The target is a type II toxin-antitoxin system HicA family toxin.

Target sequence: MPPLAPVSWRELVKRFRELGFEGPYAGGRHPQMRRVDVTVVIPNQHEGDIGVGLLQRILRQAGVSRDEWLGQ

Starting nanobody binder, numbered sequentially along the chain: EVQLVESGGGLVQPGGSLRLSCAASGVDTSRSLMGWFRQAPGKGREFVATHILWGSSTRTNYADSVKGRFTISRDNAGNSVYLQMNSLRAEDTAVYYCLFLRLFGRGSPKPEKYWGQGTQVTVSS

Backbone model:
Amino acid sequence: MPPLAPVSWRELVKRFRELGFEGPYAGGRHPQMRRVDVTVVIPNQHEGDIGVGLLQRILRQAGVSRDEWLGQ
Amino acid sequence: EVQLVESGGGLVQPGGSLRLSCAASGVDTSRSLMGWFRQAPGKGREFVATHILWGSSTRTNYADSVKGRFTISRDNAGNSVYLQMNSLRAEDTAVYYCLFLRLFGRGSPKPEKYWGQGTQVTVSS
């Protein structure tokens, strides 16, 4: 099973859209992506790539499993 | 053609129970979110519960207002979703709509969302 890897902000958004999330929407200090049942806060676009540690926290908040994220 | 057919609504006294069913056809459900939303007269449609199926893995989510009273489940084939509603209250009165959201692997088409036509639940003395 391949390990999680850092991703760009644009790839994060694209993958979340494929998993049924919409957005990003403006939401206070940070943008939000929303699915029918959950809202997740993501980093601002200009903050660079998203490292594995932050990615793991984002996936946990969103209720997205590693297999779902990897498309396996 | 995708179709969602809800059933199981009805009239029940406060404290009673109902079980809603929603059958999906015309779509691959092996990677999907199915769930329930409800709409009371004069209000917007609100989230109730969701069940995500991804291969053999499952996840559920509930609105705070129904946690501990409602349970969502899916049949082994994944084509039907159920909502067991216990300890019903007057504020649970609404039309309940089934939702289907198709999920995809990486590089796939945009997910598609489908709604059923609704089933009435009325909780009244």

All structures here are computed, and every binding outcome is a prediction drawn from them, not a measurement.

Trial 1. Weaker or stronger: the binder with G107Q and P111E? Prediction: neither.

Both positions lie in CDR3. The G107 backbone hydrogen-bonds to target E18, and P111 rests against target E18 and G20. Neither new residue finds a lasting contact, so those interactions seem dispensable here. The starting design remains the parent, the best so far, on which the next trial builds.

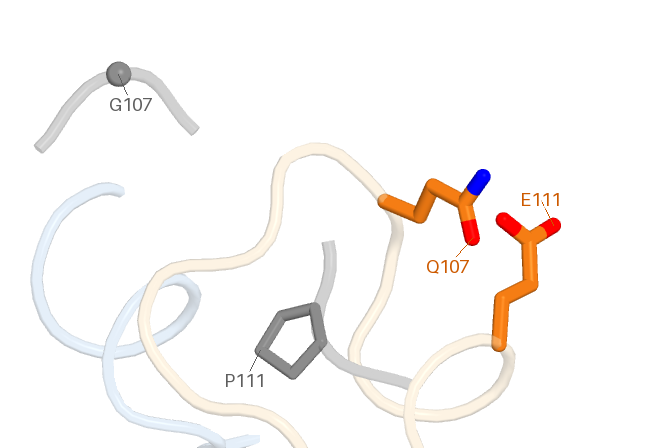
G107Q and P111E, with the old binder laid onto the new pose, show old side chains in gray and new in orange, while target residues, blue in close-ups, are too distant to appear. Dashes in these pictures mark polar contacts in a single prediction; the discussion ignores those that don't recur across predictions.

Trial 2. Does the T50S variant lose predicted affinity for the target? Prediction: no, affinity is preserved.

T50, in CDR2, lies against target D37 and hydrogen-bonds to it. Serine keeps the hydroxyl and both interactions, suggesting that threonine's methyl group adds little. The parent stays.

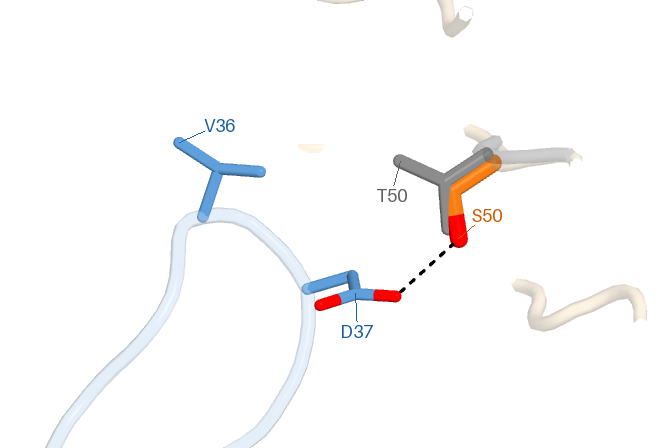
T50S is shown with target V36 and D37.

Trial 3. What happens to modeled affinity when W54R and K113S are introduced? Prediction: it falls sharply.

In CDR2, W54 nestles among target L19, D67, E68 and G71 and hydrogen-bonds to the target's Q72 backbone. In CDR3, K113 forms a salt bridge with target E22. The variant has no reliable placement on the target. Flexible arginine may be a poor substitute for a broad aromatic ring, even near acidic residues, but the lost lysine could also matter. Both replacements are dropped.

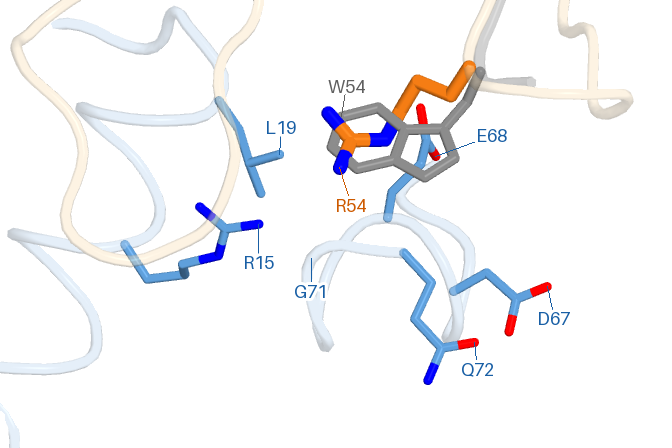
W54R is shown with target R15, L19, D67, E68, G71 and Q72.

Trial 4. Do L33I and I52A push the binder's predicted affinity up or down? Prediction: neither direction, it seems.

L33, in CDR1, lies against target R35 and V36, while isoleucine keeps only the R35 contact. I52, in CDR2, merely grazes target R35 and E68, and alanine loses touch. Modest changes in hydrophobic shape appear tolerable here. The parent is kept.

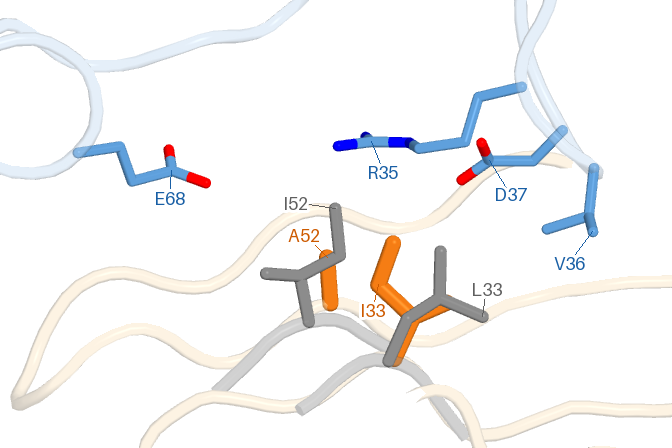
L33I and I52A are shown with target R35, V36, D37 and E68.

Trial 5. Is T50H expected to hold the target more firmly than the parent does? Prediction: no, less firmly.

Histidine still touches and hydrogen-bonds to target D37, but the binder's framework residue N61 loses its hydrogen bond to that residue's backbone. Since serine is tolerated, the likely problem is size: a ring may crowd a spot suited to a small hydroxyl side chain. T50 stays.

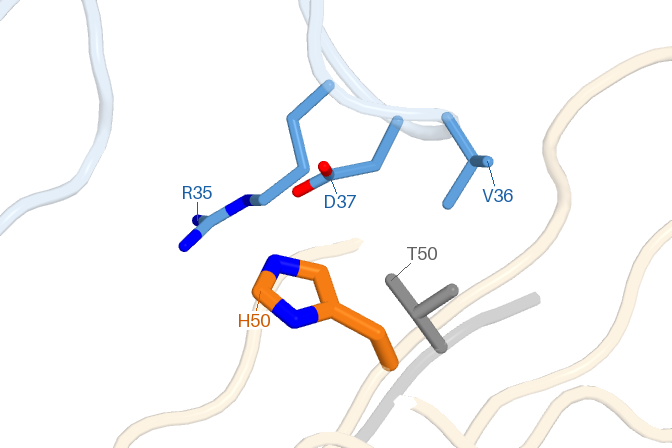
T50H is shown with target R35, V36 and D37.

Trial 6. Is S108A something I'd regret ordering, going by modeled binding? Prediction: not really; binding is unchanged.

This CDR3 residue only brushes target E18, whether serine or alanine, so its hydroxyl apparently does little at the interface. The replacement is not carried forward.

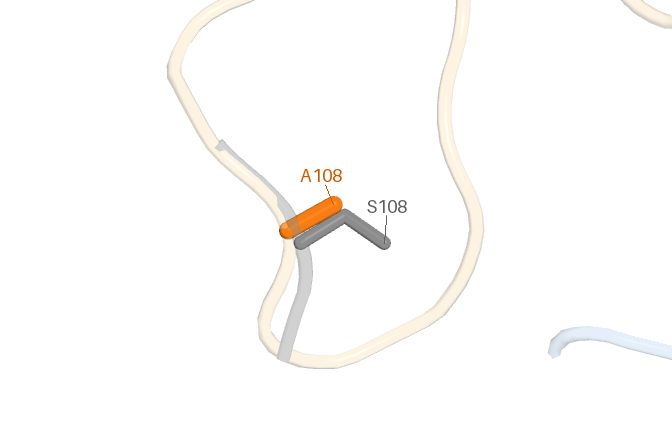
S108A is shown, with no target residue near enough to draw.

Trial 7. Weaker or stronger: the binder with L101P? Prediction: weaker.

L101, in CDR3, leans on R35 in a target strand, where arginine's long stem can offer a nonpolar surface. Proline loses that contact, and farther along the binder's loop P111 parts from target E18 and G20. Proline's shorter reach and constrained backbone may both contribute. L101 is retained.

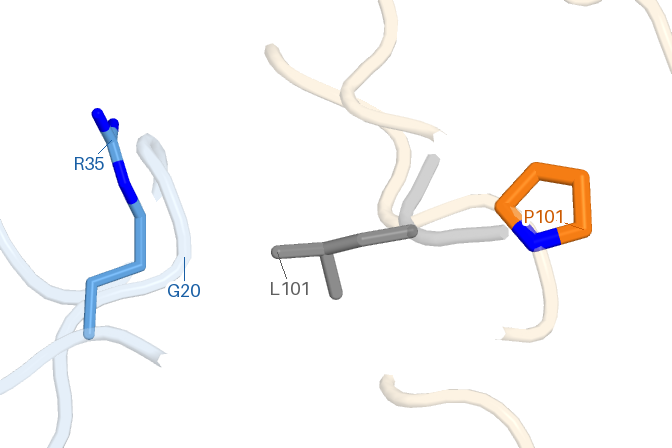
L101P is shown with target G20 and R35.

Trial 8. Does the R106P variant lose predicted affinity? Prediction: no, affinity is maintained.

R106, in CDR3, forms a salt bridge with target E11 and touches target R15 and L70, which puts two positive charges close together. Proline gives up both the attraction and the repulsion while contacting target R15, L70 and G71. These changes may roughly cancel. The parent stands.

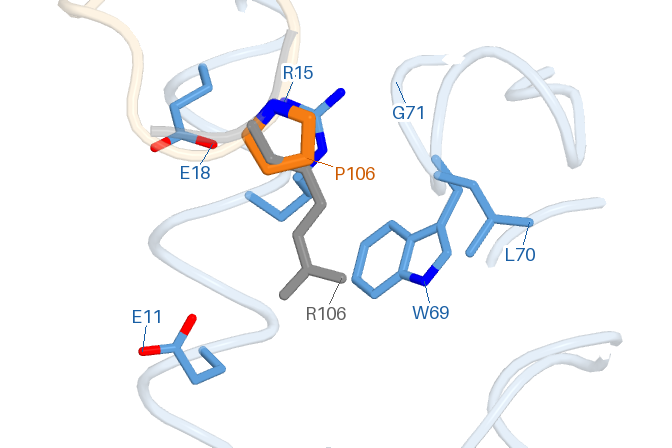
R106P is shown with target E11, R15, E18, W69, L70 and G71.

Trial 9. What happens to modeled affinity when R59Y enters the binder? Prediction: it falls.

R59, in CDR2, touches target G63 and hydrogen-bonds to its backbone. Tyrosine keeps the contact but loses the bond, perhaps because its rigid ring cannot aim a donor at that loop. R59 stays.

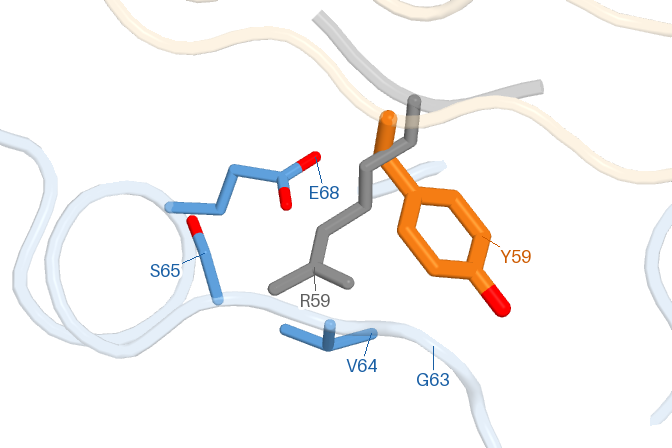
R59Y is shown with target G63, V64, S65 and E68.

Trial 10. Do I52V and F104D move predicted affinity up or down? Prediction: up.

Valine at CDR2 position 52 grazes target R35 and E68, as isoleucine does. In CDR3, F104 skims target R15 and E18, and aspartate skims only E18. Nearby, binder G105 gains a backbone-to-backbone hydrogen bond with target E18, while binder L103 leaves target L19 and binder R106 leaves target E11 and L70. CDR3 may be settling more favorably against the target helix, though neither replacement can be credited alone. This variant becomes the parent.

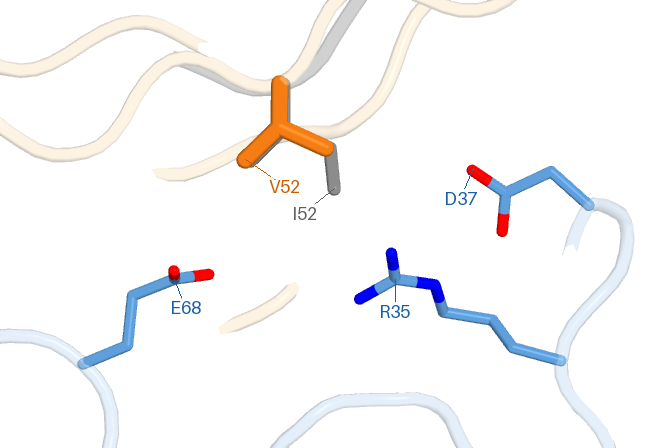
I52V is shown with target R35, D37 and E68.

Trial 11. Are L33I and L101N expected to leave the target more firmly bound than the parent does? Prediction: no, far less firmly.

In the parent, L33 contacts target R35 and V36, and L101 contacts target G20 and R35. The variant yields no dependable model of the complex. L33I was tolerated in trial 4, so suspicion falls on polar asparagine replacing a nonpolar contact at 101, although the pair may act together. Neither is kept.

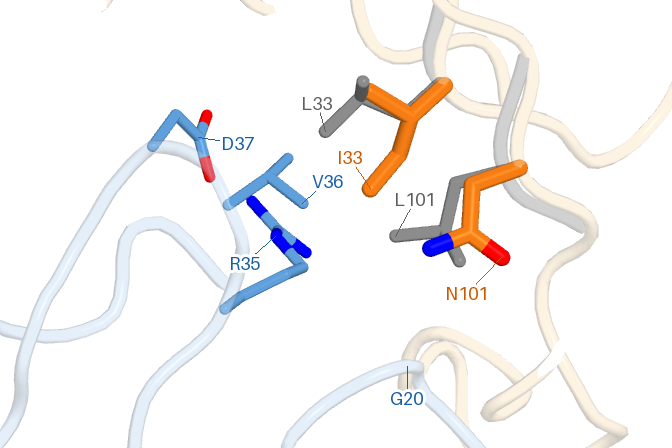
L33I and L101N, with the variant laid onto the parent's pose, are shown with target G20, R35, V36 and D37.

Trial 12. Would I regret ordering R31V with L33R, as far as modeled binding goes? Prediction: probably; binding gets much worse.

Both lie in CDR1. R31 hydrogen-bonds to the backbone of target Q72, which a valine side chain cannot do. Arginine at 33 would put a positive charge where leucine meets target R35 and V36. Either could be harmful, but the variant's position on the target is too uncertain to show new contacts. The parent stays.

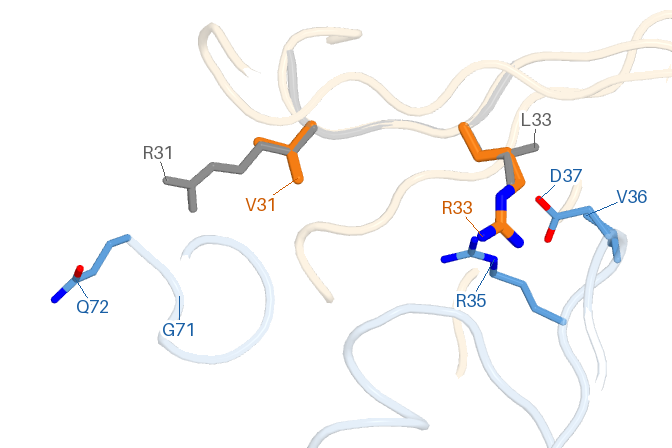
R31V and L33R, with the variant laid onto the parent's pose, are shown with target R35, V36, D37, G71 and Q72.

Trial 13. Weaker or stronger: the binder with G107A? Prediction: stronger.

In this parent, G107 only brushes target E18. Alanine makes no lasting contact itself, but its binder neighbor R106 gains a salt bridge with that glutamate. Alanine restricts backbone freedom with little added bulk, so the benefit may come from the shape of CDR3. G107A joins the parent.

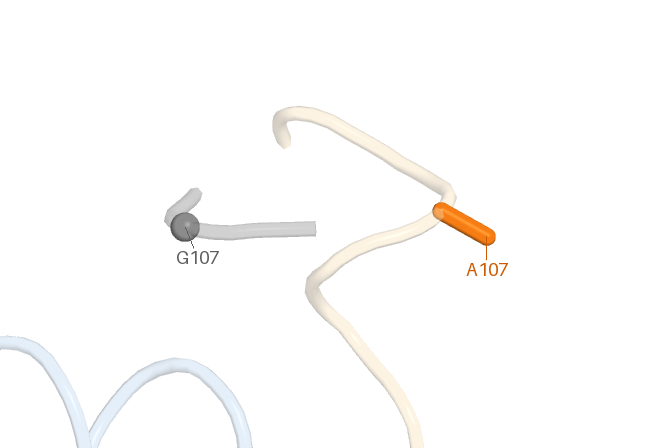
G107A is shown with the old binder laid onto the new pose and no target residue near enough to draw.

Trial 14. Does the variant with L53R and R59N lose predicted affinity? Prediction: no, affinity is preserved.

CDR2 position 53 stays clear of the target with either side chain. By now R59 has a salt bridge with target E68 and sits near the like charge of target R35. Asparagine sheds both but keeps the hydrogen bond to the target's G63 backbone. Compared with tyrosine, this suggests that the bond matters more than the charge. The parent is unchanged.

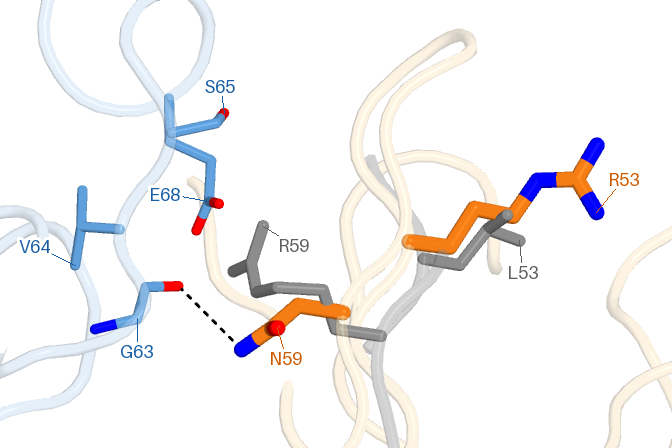
L53R and R59N are shown with target G63, V64, S65 and E68.

Trial 15. What happens to modeled affinity when R106S and P109T are introduced? Prediction: it rises.

R106 contacts target R15 and E18, pairing with the glutamate but sitting near the arginine's positive charge. Serine just grazes target R17 and E18. Position 109, also in CDR3, has no lasting contact before or after. Binder A107 now settles against target K14 and E18, and binder P111 gains target G20. Less repulsion or a freer backbone may let the loop fit better, and the two cannot be separated. Both replacements enter the parent.

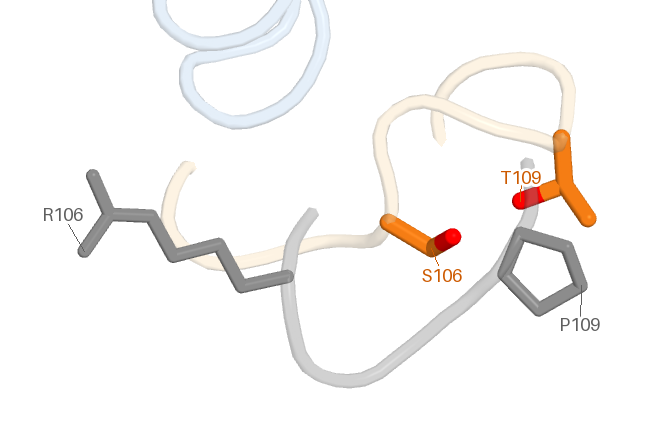
R106S and P109T are shown with the old binder laid onto the new pose and no target residue near enough to draw.

Trial 16. Does P111H push predicted affinity up or down? Prediction: down.

P111 rests on target G20 and E22. Histidine hydrogen-bonds to the backbones of target R17 and E18 and touches target E18, L19 and G20. However, binder L101 loses target G20, and binder A107 loses target E18. The new interactions may come at the expense of the surrounding loop's fit, though glutamate here was tolerated alongside G107Q in the starting design. P111 stays.

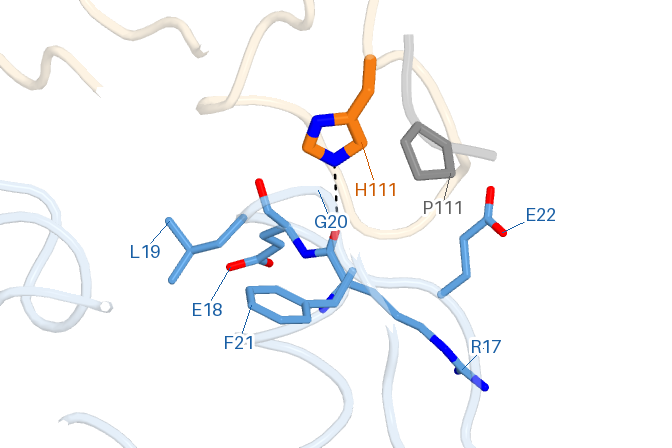
P111H is shown with target R17, E18, L19, G20, F21 and E22.

Trial 17. Are R31Y and A107S expected to hold the target more firmly than the parent does? Prediction: no, much less firmly.

Tyrosine loses R31's hydrogen bond to the target's Q72 backbone, and serine loses A107's contacts with target K14 and E18. Neither finds a new partner, and binder L101 slips off target G20. With both CDR1 and CDR3 giving up contacts, the blame cannot be assigned. Both replacements are discarded.

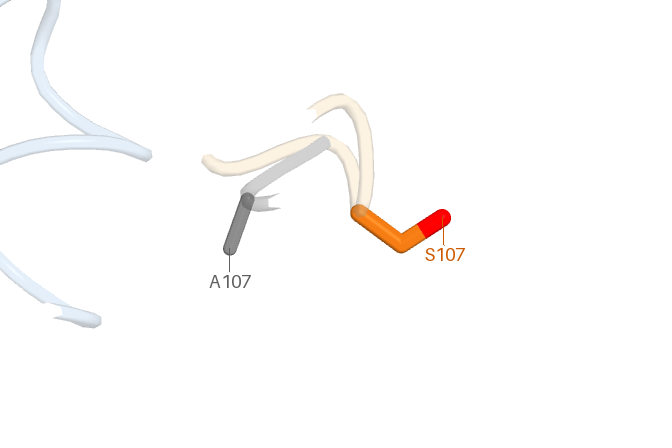
A107S is shown with the old binder laid onto the new pose and no target residue near enough to draw.

Trial 18. Are R31S and S106G replacements I'd regret ordering, judging by modeled binding? Prediction: probably; binding is far worse.

Serine at 31 loses the bond to target Q72, plausibly for lack of reach. Glycine at 106 still brushes target E18 but no longer R17, and may loosen CDR3: binder G105 loses its hydrogen bond to target E18, binder A107 leaves target K14, and binder L101 leaves target G20. Every variant lacking R31 fares badly, though each carries a second replacement. The parent stays.

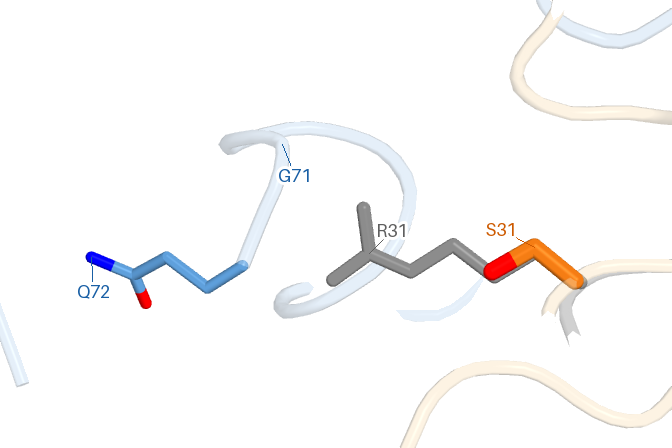
R31S is shown with target G71 and Q72.

The best design overall comes from trial 15 and carries I52V, F104D, R106S, G107A and P109T. It is predicted to bind far better than the starting design, with a confidently modeled interface.

Final sequence: EVQLVESGGGLVQPGGSLRLSCAASGVDTSRSLMGWFRQAPGKGREFVATHVLWGSSTRTNYADSVKGRFTISRDNAGNSVYLQMNSLRAEDTAVYYCLFLRLDGSASTKPEKYWGQGTQVTVSS

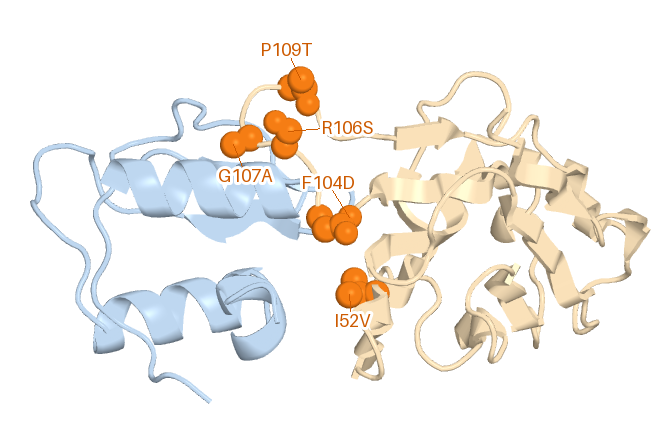
The whole final complex shows the target in pale blue, the binder in pale orange and the side chains that differ from the start as orange spheres.

Around target R35, V36 and D37, the predictions favor hydrophobic binder residues, with L33, L99, L101 and the framework's F37 and F47 supplying the contacts. Target D37 also suits a small hydroxyl side chain at binder position 50, supported by binder N61. Toward the target's C-terminus, they favor keeping the binder's aromatic W54 and long hydrogen-bond donor R31, although neither was replaced alone. Binder position 59 appears to need a donor that reaches the target's G63 backbone, such as arginine or asparagine.

Along the target helix bearing K14 and E18, the predictions favor a close-fitting CDR3, with a backbone hydrogen bond from G105, small residues at 106 and 107, and proline at 111. They argue against histidine at binder positions 50 and 111, tyrosine at 59 and proline at 101, and more tentatively against a polar residue at 101 or a positive charge at 33, both facing target R35.